# Reading a nanobody interface with a bacterial DUF1330 protein

The target is a bacterial protein containing a DUF1330 domain, and the sequence used here may cover only that domain.

Target sequence: MSSAYIIASVTVTNPEQYEDYRRLSTQAMQVHGAEVCVRGGRVEVLEGDWNPGRTVVLKFPTMEAARAFYESAEYQQAKAARLGAAVMRMVCVEGV

The site spans two helical stretches, one including Glu16, Gln17 and Asp20, the other Gln77, Ala80 and Ala81. Loop residues Asn14, Leu83 and Gly84 lie alongside. The binder is a nanobody, numbered sequentially rather than by an antibody scheme.

Starting nanobody: EVQLVESGGGLVQAGGSLRLSCVASGILSDSKLMAWYRQPPGNERDWVATIYKDNPSYADSVKGRFTVSRDNAKNTLYLQMNSLEPEDTATYYCWDVRNNIWGQGTLVTVSS

Backbone model:
């Protein structure tokens, strides 16, 4: 079946607290087999007036696997660490 | 072994106030990131507030009505709840997020 991607645009508002999220989310990614494709790499705006800022792209074997990662106890613990420390915009997108 | 114990819940009329406490027992050396969650009857736990060191953050539904604070000398986390509404009815849990330690919860019932 088609692979899936979680794509996030992050504005960090408390960097020190956000480091707890980064550590915990890394653990969740490892437990749930996420492939890290992009994690805070340089962003160049090619067109439009949208700057997504810190960008994360994770690949999963299926949409179900991506959703299971997001809903997992491990990821929800990580999410708790970033509440109040970042503005997160995140989608799950089916790949080819 | 560390345990978190919530207290201060009870029955209160709408518009009233309650102050919840969460006391850590045992050795708890790294509790910089603490949170309050609540579980309404028949629902999942929802985030209420987080405090990182002394910097609080709140869910939109409780901003301006609830205040989280801590007293490090007493190893105690507080949640002051004002202007309570029936939809605030829930079991309230404290959570040491880094150490993944949950309290057992304290029930808050807000009557109309």

Nothing here is measured: the structures are computed, and each effect on binding is a model's judgement of the predicted interface. Every variant is made from, and compared with, the working design, meaning the best one so far.

## CDR1 and its neighbours

What does lysine in place of the binder's Ser31 do? The modelled interface is about as good as before, and Ser31 stays. Neither side chain at this CDR1 position keeps contact with the target, so the added charge has no obvious partner.

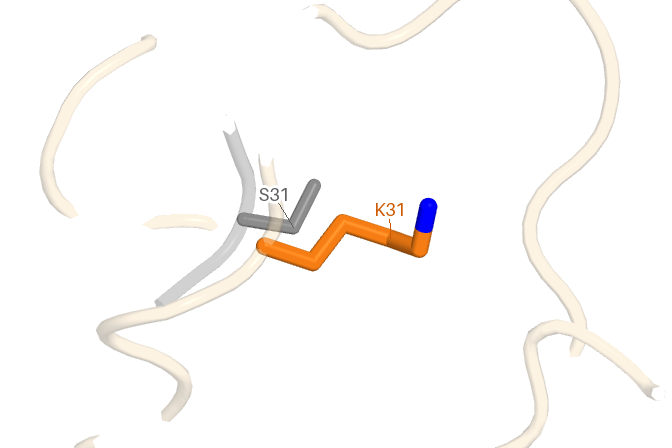
Lysine in place of Ser31, with no target residue near enough to draw; close-ups show old side chains in gray, new ones in orange and target residues in blue. Throughout, dashed lines are the polar contacts of just the one model drawn; the description keeps to bonds found in a majority of the models.

How does the binder fare with alanine in place of Leu33 and glutamine in place of Thr50? It is expected to be a much weaker binder, and the model cannot place it reliably. In the working design, Leu33 rests against the target's Gln17 and Ala81, while Thr50 in CDR2 only grazes Gln17, Ala80 and Leu83. Alanine may leave a hollow and glutamine may crowd its surroundings, but their effects cannot be separated.

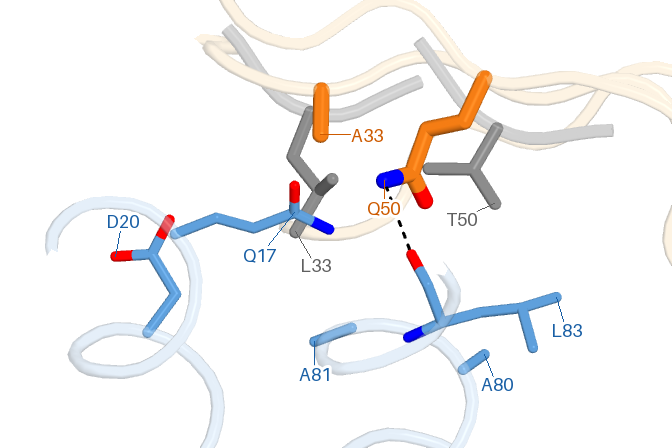
Alanine in place of Leu33 and glutamine in place of Thr50, with target Gln17, Asp20, Ala80, Ala81 and Leu83.

## CDR3 and the Gln77 helix

What follows from proline in place of the binder's Asn100? The modelled interface deteriorates sharply, leaving no trustworthy binding arrangement. Asn100 lies against the target's Gln77. Proline restricts the backbone and lacks an amide hydrogen, so it may distort CDR3 as well as disturb that contact.

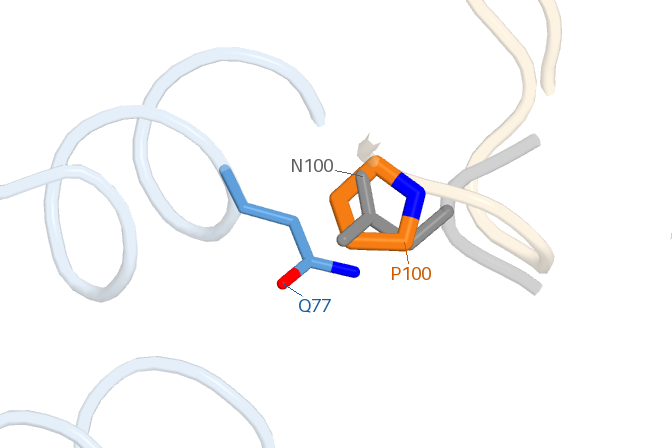
Proline in place of Asn100, with target Gln77.

And isoleucine in place of the binder's Val97? The modelled interface improves greatly, and this variant becomes the working design. Valine makes a backbone hydrogen bond to the target's Gln77 and sits against Ala80. Isoleucine keeps both and also reaches Ala81. Its extra carbon probably covers more of the nonpolar patch formed by these alanines, while its similar branching preserves the loop's shape.

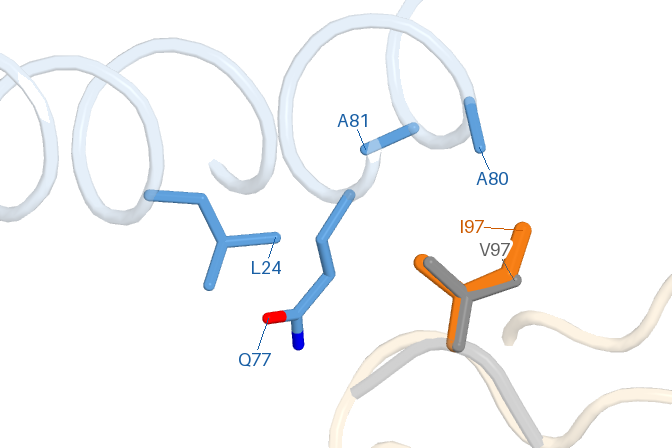
Isoleucine in place of Val97, with target Leu24, Gln77, Ala80 and Ala81.

What comes of phenylalanine in place of Leu33 with histidine in place of Arg98? Predicted binding is much weaker. Leu33 by now touches the target's Gln17, Asp20 and Ala81, and phenylalanine does the same. Arg98 lies against Asp20 and forms a salt bridge with it, despite the like charge of the target's Arg23 nearby. Histidine trades this for a backbone hydrogen bond to Gln77, and the binder's Lys32 pairs with Asp20. Losing the arginine could be costly, but so could the bulkier ring at 33.

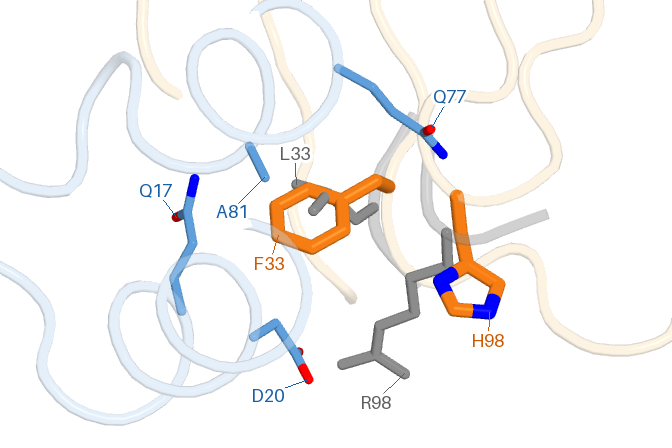
Phenylalanine in place of Leu33 and histidine in place of Arg98, with target Gln17, Asp20, Gln77 and Ala81.

## Across the binding face

What if phenylalanine in place of Leu33 comes with arginine in place of Tyr52? Here the modelled interface deteriorates severely, and the binder's position becomes uncertain. Tyr52, in CDR2, normally lies on the target's Glu16 and Gln17. Arginine might seem suited to this acidic area, but it removes an aromatic ring just as the neighbouring Leu33 is enlarged. Either change could be responsible.

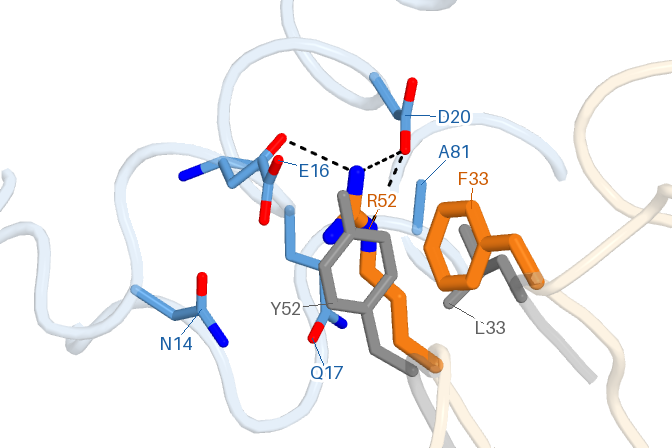
Phenylalanine in place of Leu33 and arginine in place of Tyr52, with target Asn14, Glu16, Gln17, Asp20 and Ala81.

What is the effect of tyrosine in place of the binder's Ser57? The variant is expected to be a weaker binder. Serine in this CDR2 position only brushes the target's Gly84, whereas tyrosine presses against it. The added contact does not explain the loss, though there may be little room beside this loop.

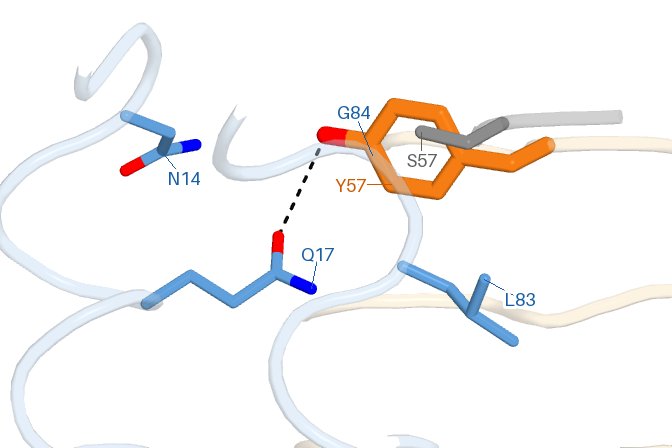
Tyrosine in place of Ser57, with target Asn14, Gln17, Leu83 and Gly84.

How does CDR3 respond to glutamine in place of Ile97 and leucine in place of Asn100? The modelled interface deteriorates markedly. Leucine still meets the target's Gln77, but glutamine loses the backbone hydrogen bond and the fit over the alanines, merely skimming Asp20, Leu24 and Ala81. The binder's Leu33 and Arg98 stop nestling against Asp20, and Trp95 leaves Gln77. New contacts, including binder Lys32 and Tyr52 with Asp20, do not compensate. A polar amide plausibly suits the alanine patch poorly, although leucine may contribute.

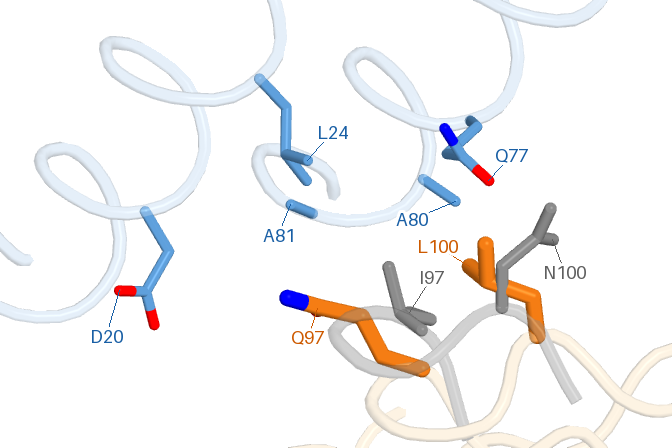
Glutamine in place of Ile97 and leucine in place of Asn100, with target Asp20, Leu24, Gln77, Ala80 and Ala81.

What about glycine in place of Leu33 and leucine in place of Arg98? Expected binding weakens. Glycine has no lasting target contact, and leucine touches the target's Asp20 but cannot form a salt bridge. The binder's Lys32 and Tyr52 make polar contacts with Asp20, while Lys53 takes over from Tyr52 against Glu16. This rearrangement may cushion the loss of packing and charge.

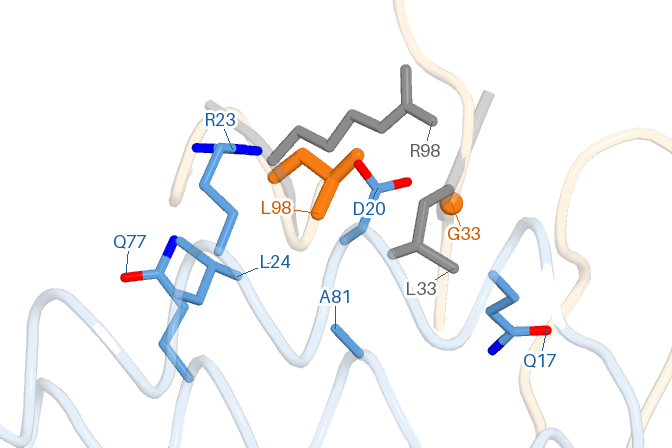
Glycine in place of Leu33 and leucine in place of Arg98, with target Gln17, Asp20, Arg23, Leu24, Gln77 and Ala81.

Where do arginine in place of Ser57 and methionine in place of Trp95 lead? They give a far weaker predicted binder. Arginine lies against the target's Gly84, which serine only brushes. Trp95 in CDR3 spans Gln77 and Ala80, but methionine reaches only Ala80. A flexible chain probably covers this helix less well than a broad ring, and bulk at 57 may add to the cost.

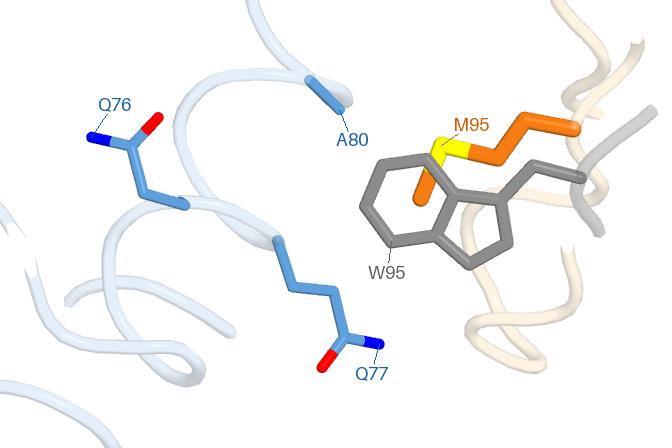
Methionine in place of Trp95, with target Gln76, Gln77 and Ala80.

What happens with asparagine in place of Tyr52 and serine in place of Trp95? The modelled interface deteriorates heavily, and no dependable arrangement emerges. The original rings cover the target's Glu16 and Gln17 on one helix and Gln77 and Ala80 on the other. Small polar side chains presumably leave too little surface against both.

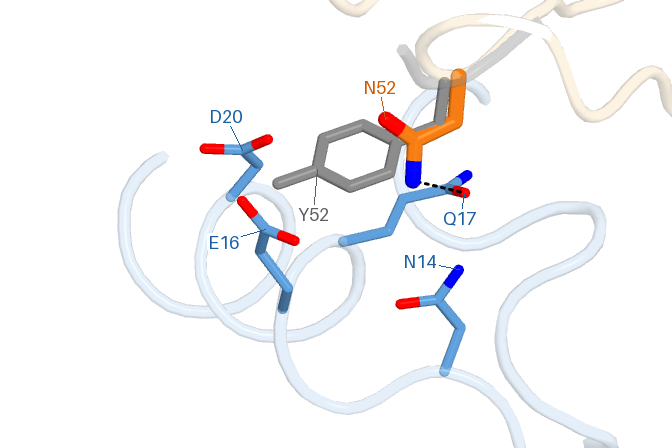
Asparagine in place of Tyr52, with target Asn14, Glu16, Gln17 and Asp20.

## CDR2 and the adjoining surface

How does proline in place of the binder's Ser57 compare? Binding is expected to be much weaker. Like tyrosine and arginine, proline makes closer contact with the target's Gly84, again without benefit. All three lack serine's small hydroxyl-bearing side chain, and proline may also strain the backbone.

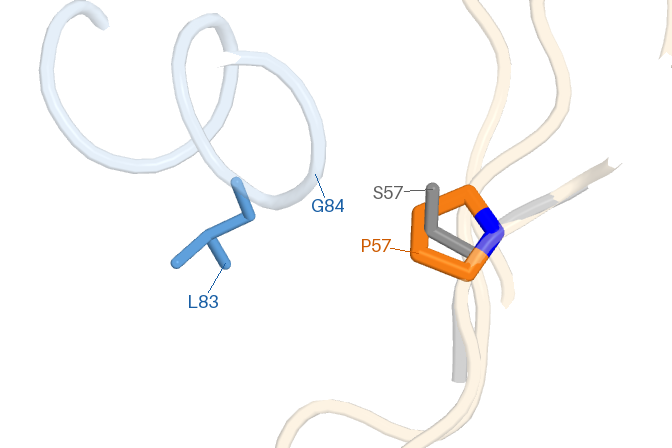
Proline in place of Ser57, with target Leu83 and Gly84.

What does aspartate in place of the binder's Tyr52 bring? It brings a large deterioration in the modelled interface. Aspartate still touches the target's Gln17, but loses Glu16 and puts a negative charge near Asp20. Reduced coverage and repulsion probably act together.

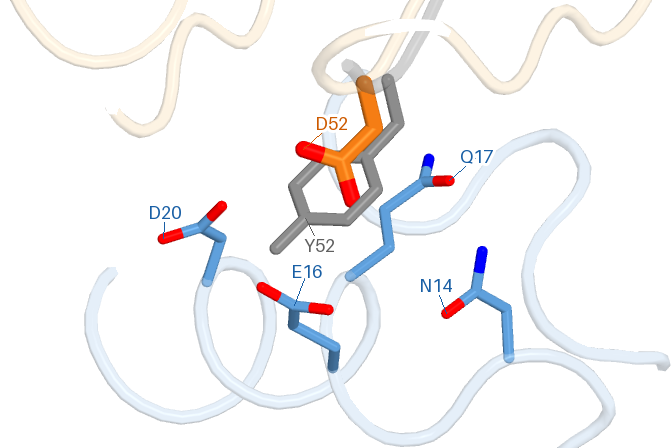
Aspartate in place of Tyr52, with target Asn14, Glu16, Gln17 and Asp20.

And aspartate in place of the binder's Asn55? Predicted binding is essentially unchanged, so the working design keeps Asn55. Both side chains make only glancing contact with the target's Asn14. A negative charge seems tolerable at this edge of CDR2.

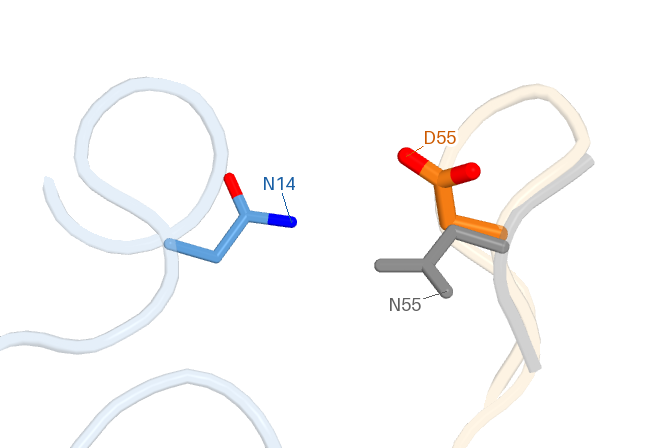
Aspartate in place of Asn55, with target Asn14.

What does serine in place of the binder's Leu33 do alone? The modelled interface deteriorates substantially. Leucine's contacts with the target's Gln17, Asp20 and Ala81 shrink to a faint touch on Asp20, and the binder's Arg98 no longer lies against that aspartate. This isolated replacement suggests that leucine usefully fills space between the helices. The contacts do not settle why the earlier glycine variant, which also changed Arg98, loses less.

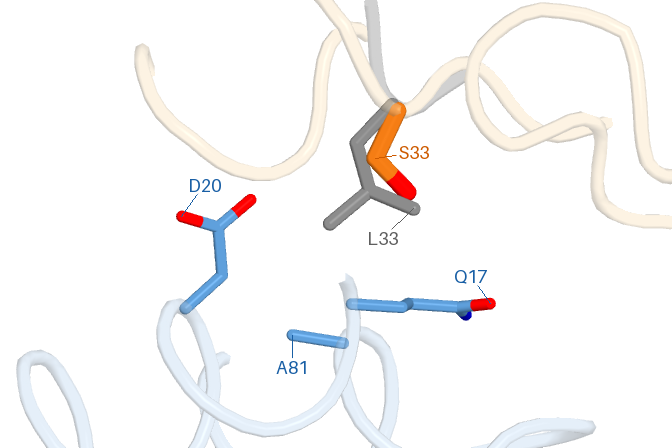
Serine in place of Leu33, with target Gln17, Asp20 and Ala81.

What results from tyrosine in place of Leu33 and arginine in place of Thr50? This is expected to be a far weaker binder, with no position the model can settle on. Leu33 fits between the helices, and Thr50 lightly touches the target's Gln17 and Leu83. Enlarging both may overfill the space, though neither replacement is tested alone.

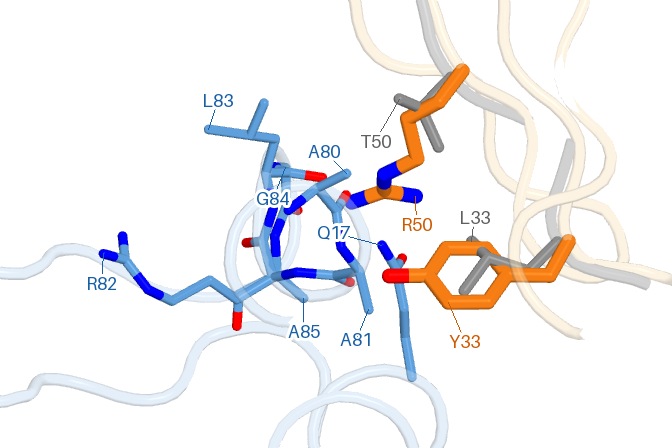
Tyrosine in place of Leu33 and arginine in place of Thr50, overlaid on the working design's pose, with target Gln17 and Ala80 through Ala85.

How do threonine in place of Tyr52 and histidine in place of Trp95 fare? The modelled interface deteriorates greatly. Threonine hydrogen-bonds to the target's Glu16 and touches Gln17, but histidine keeps none of tryptophan's contacts. The binder's Lys53 loses its salt bridge with Glu16, and Arg98 and Asn100 lose their packing on Asp20 and Gln77. Binder Asn55 and Ser57 gain hydrogen bonds to Asn14 and Gln17, and framework Trp47 reaches Gly84, but these apparently cannot replace the two large rings.

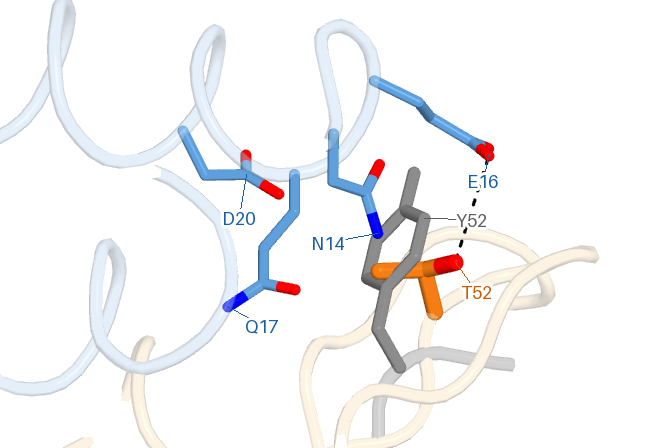
Threonine in place of Tyr52, with target Asn14, Glu16, Gln17 and Asp20.

What comes of phenylalanine in place of Tyr52 and glycine in place of Lys53? The variant is expected to be a stronger binder, and it becomes the working design. Phenylalanine keeps the ring against the target's Glu16 and Gln17, while glycine gives up lysine's salt bridge with Glu16. Neither the tyrosine hydroxyl nor that bridge therefore seems essential. Glycine may ease the CDR2 turn, but the contacts do not explain the gain, and neither replacement can be credited alone.

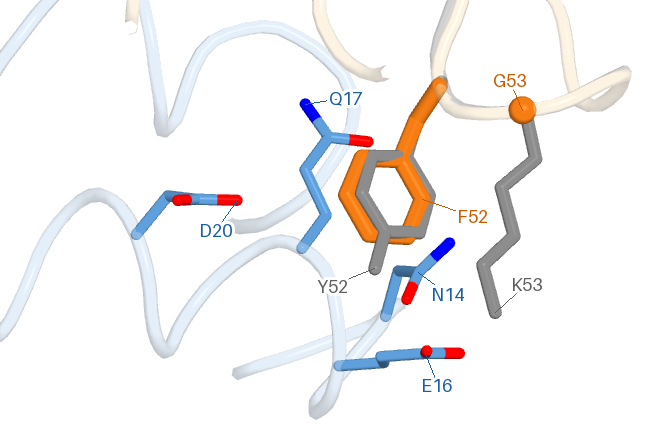
Phenylalanine in place of Tyr52 and glycine in place of Lys53, with target Asn14, Glu16, Gln17 and Asp20.

What about lysine in place of the binder's Phe52? The modelled interface deteriorates. Lysine still lies along the target's Glu16 and Gln17 and adds a salt bridge with Asp20, but the binder's Ser57 loses a hydrogen bond it makes to the Gly84 backbone in the working design. A flat ring appears to serve better here than a complementary charge.

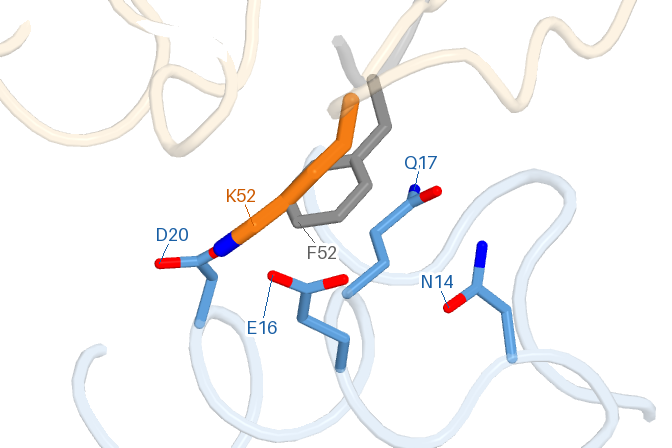
Lysine in place of Phe52, with target Asn14, Glu16, Gln17 and Asp20.

## The whole interface

The best design carries isoleucine in place of Val97, phenylalanine in place of Tyr52 and glycine in place of Lys53. It is expected to be a much stronger binder than the starting nanobody, and its interface is modelled with confidence.

Final nanobody: EVQLVESGGGLVQAGGSLRLSCVASGILSDSKLMAWYRQPPGNERDWVATIFGDNPSYADSVKGRFTVSRDNAKNTLYLQMNSLEPEDTATYYCWDIRNNIWGQGTLVTVSS

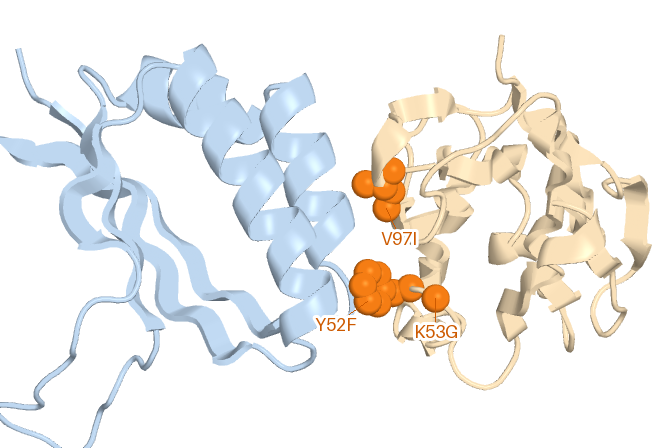
The final complex, with the target in pale blue, the binder in pale orange and side chains that differ from the start as orange spheres.

The predictions favor well-fitted nonpolar side chains across both helices. In the binder, Ile97 covers the target's Ala80 and Ala81, Leu33 spans Gln17, Asp20 and Ala81, and an aromatic ring at 52 lies on Glu16 and Gln17. Trp95 is also worth keeping against Gln77 and Ala80, although it is only ever replaced alongside another residue.

Around this core, the binder's Arg98 pairs with the target's Asp20, and Lys32 pairs with Glu16, which has lost Lys53 as its partner. Binder Asn100 rests on Gln77, Trp47 on Leu83, and the small Ser57 hydrogen-bonds to the Gly84 backbone. Positions 31 and 55 each tolerate the charged replacement tried.

The predictions argue against proline at 57 or 100, bulk at 57, a small polar residue at 33 and either charge at 52. Paired replacements also caution against large rings at 33, long side chains at 50 and glutamine at 97. Above all, they favor preserving the close fit over trading it for an extra hydrogen bond or salt bridge.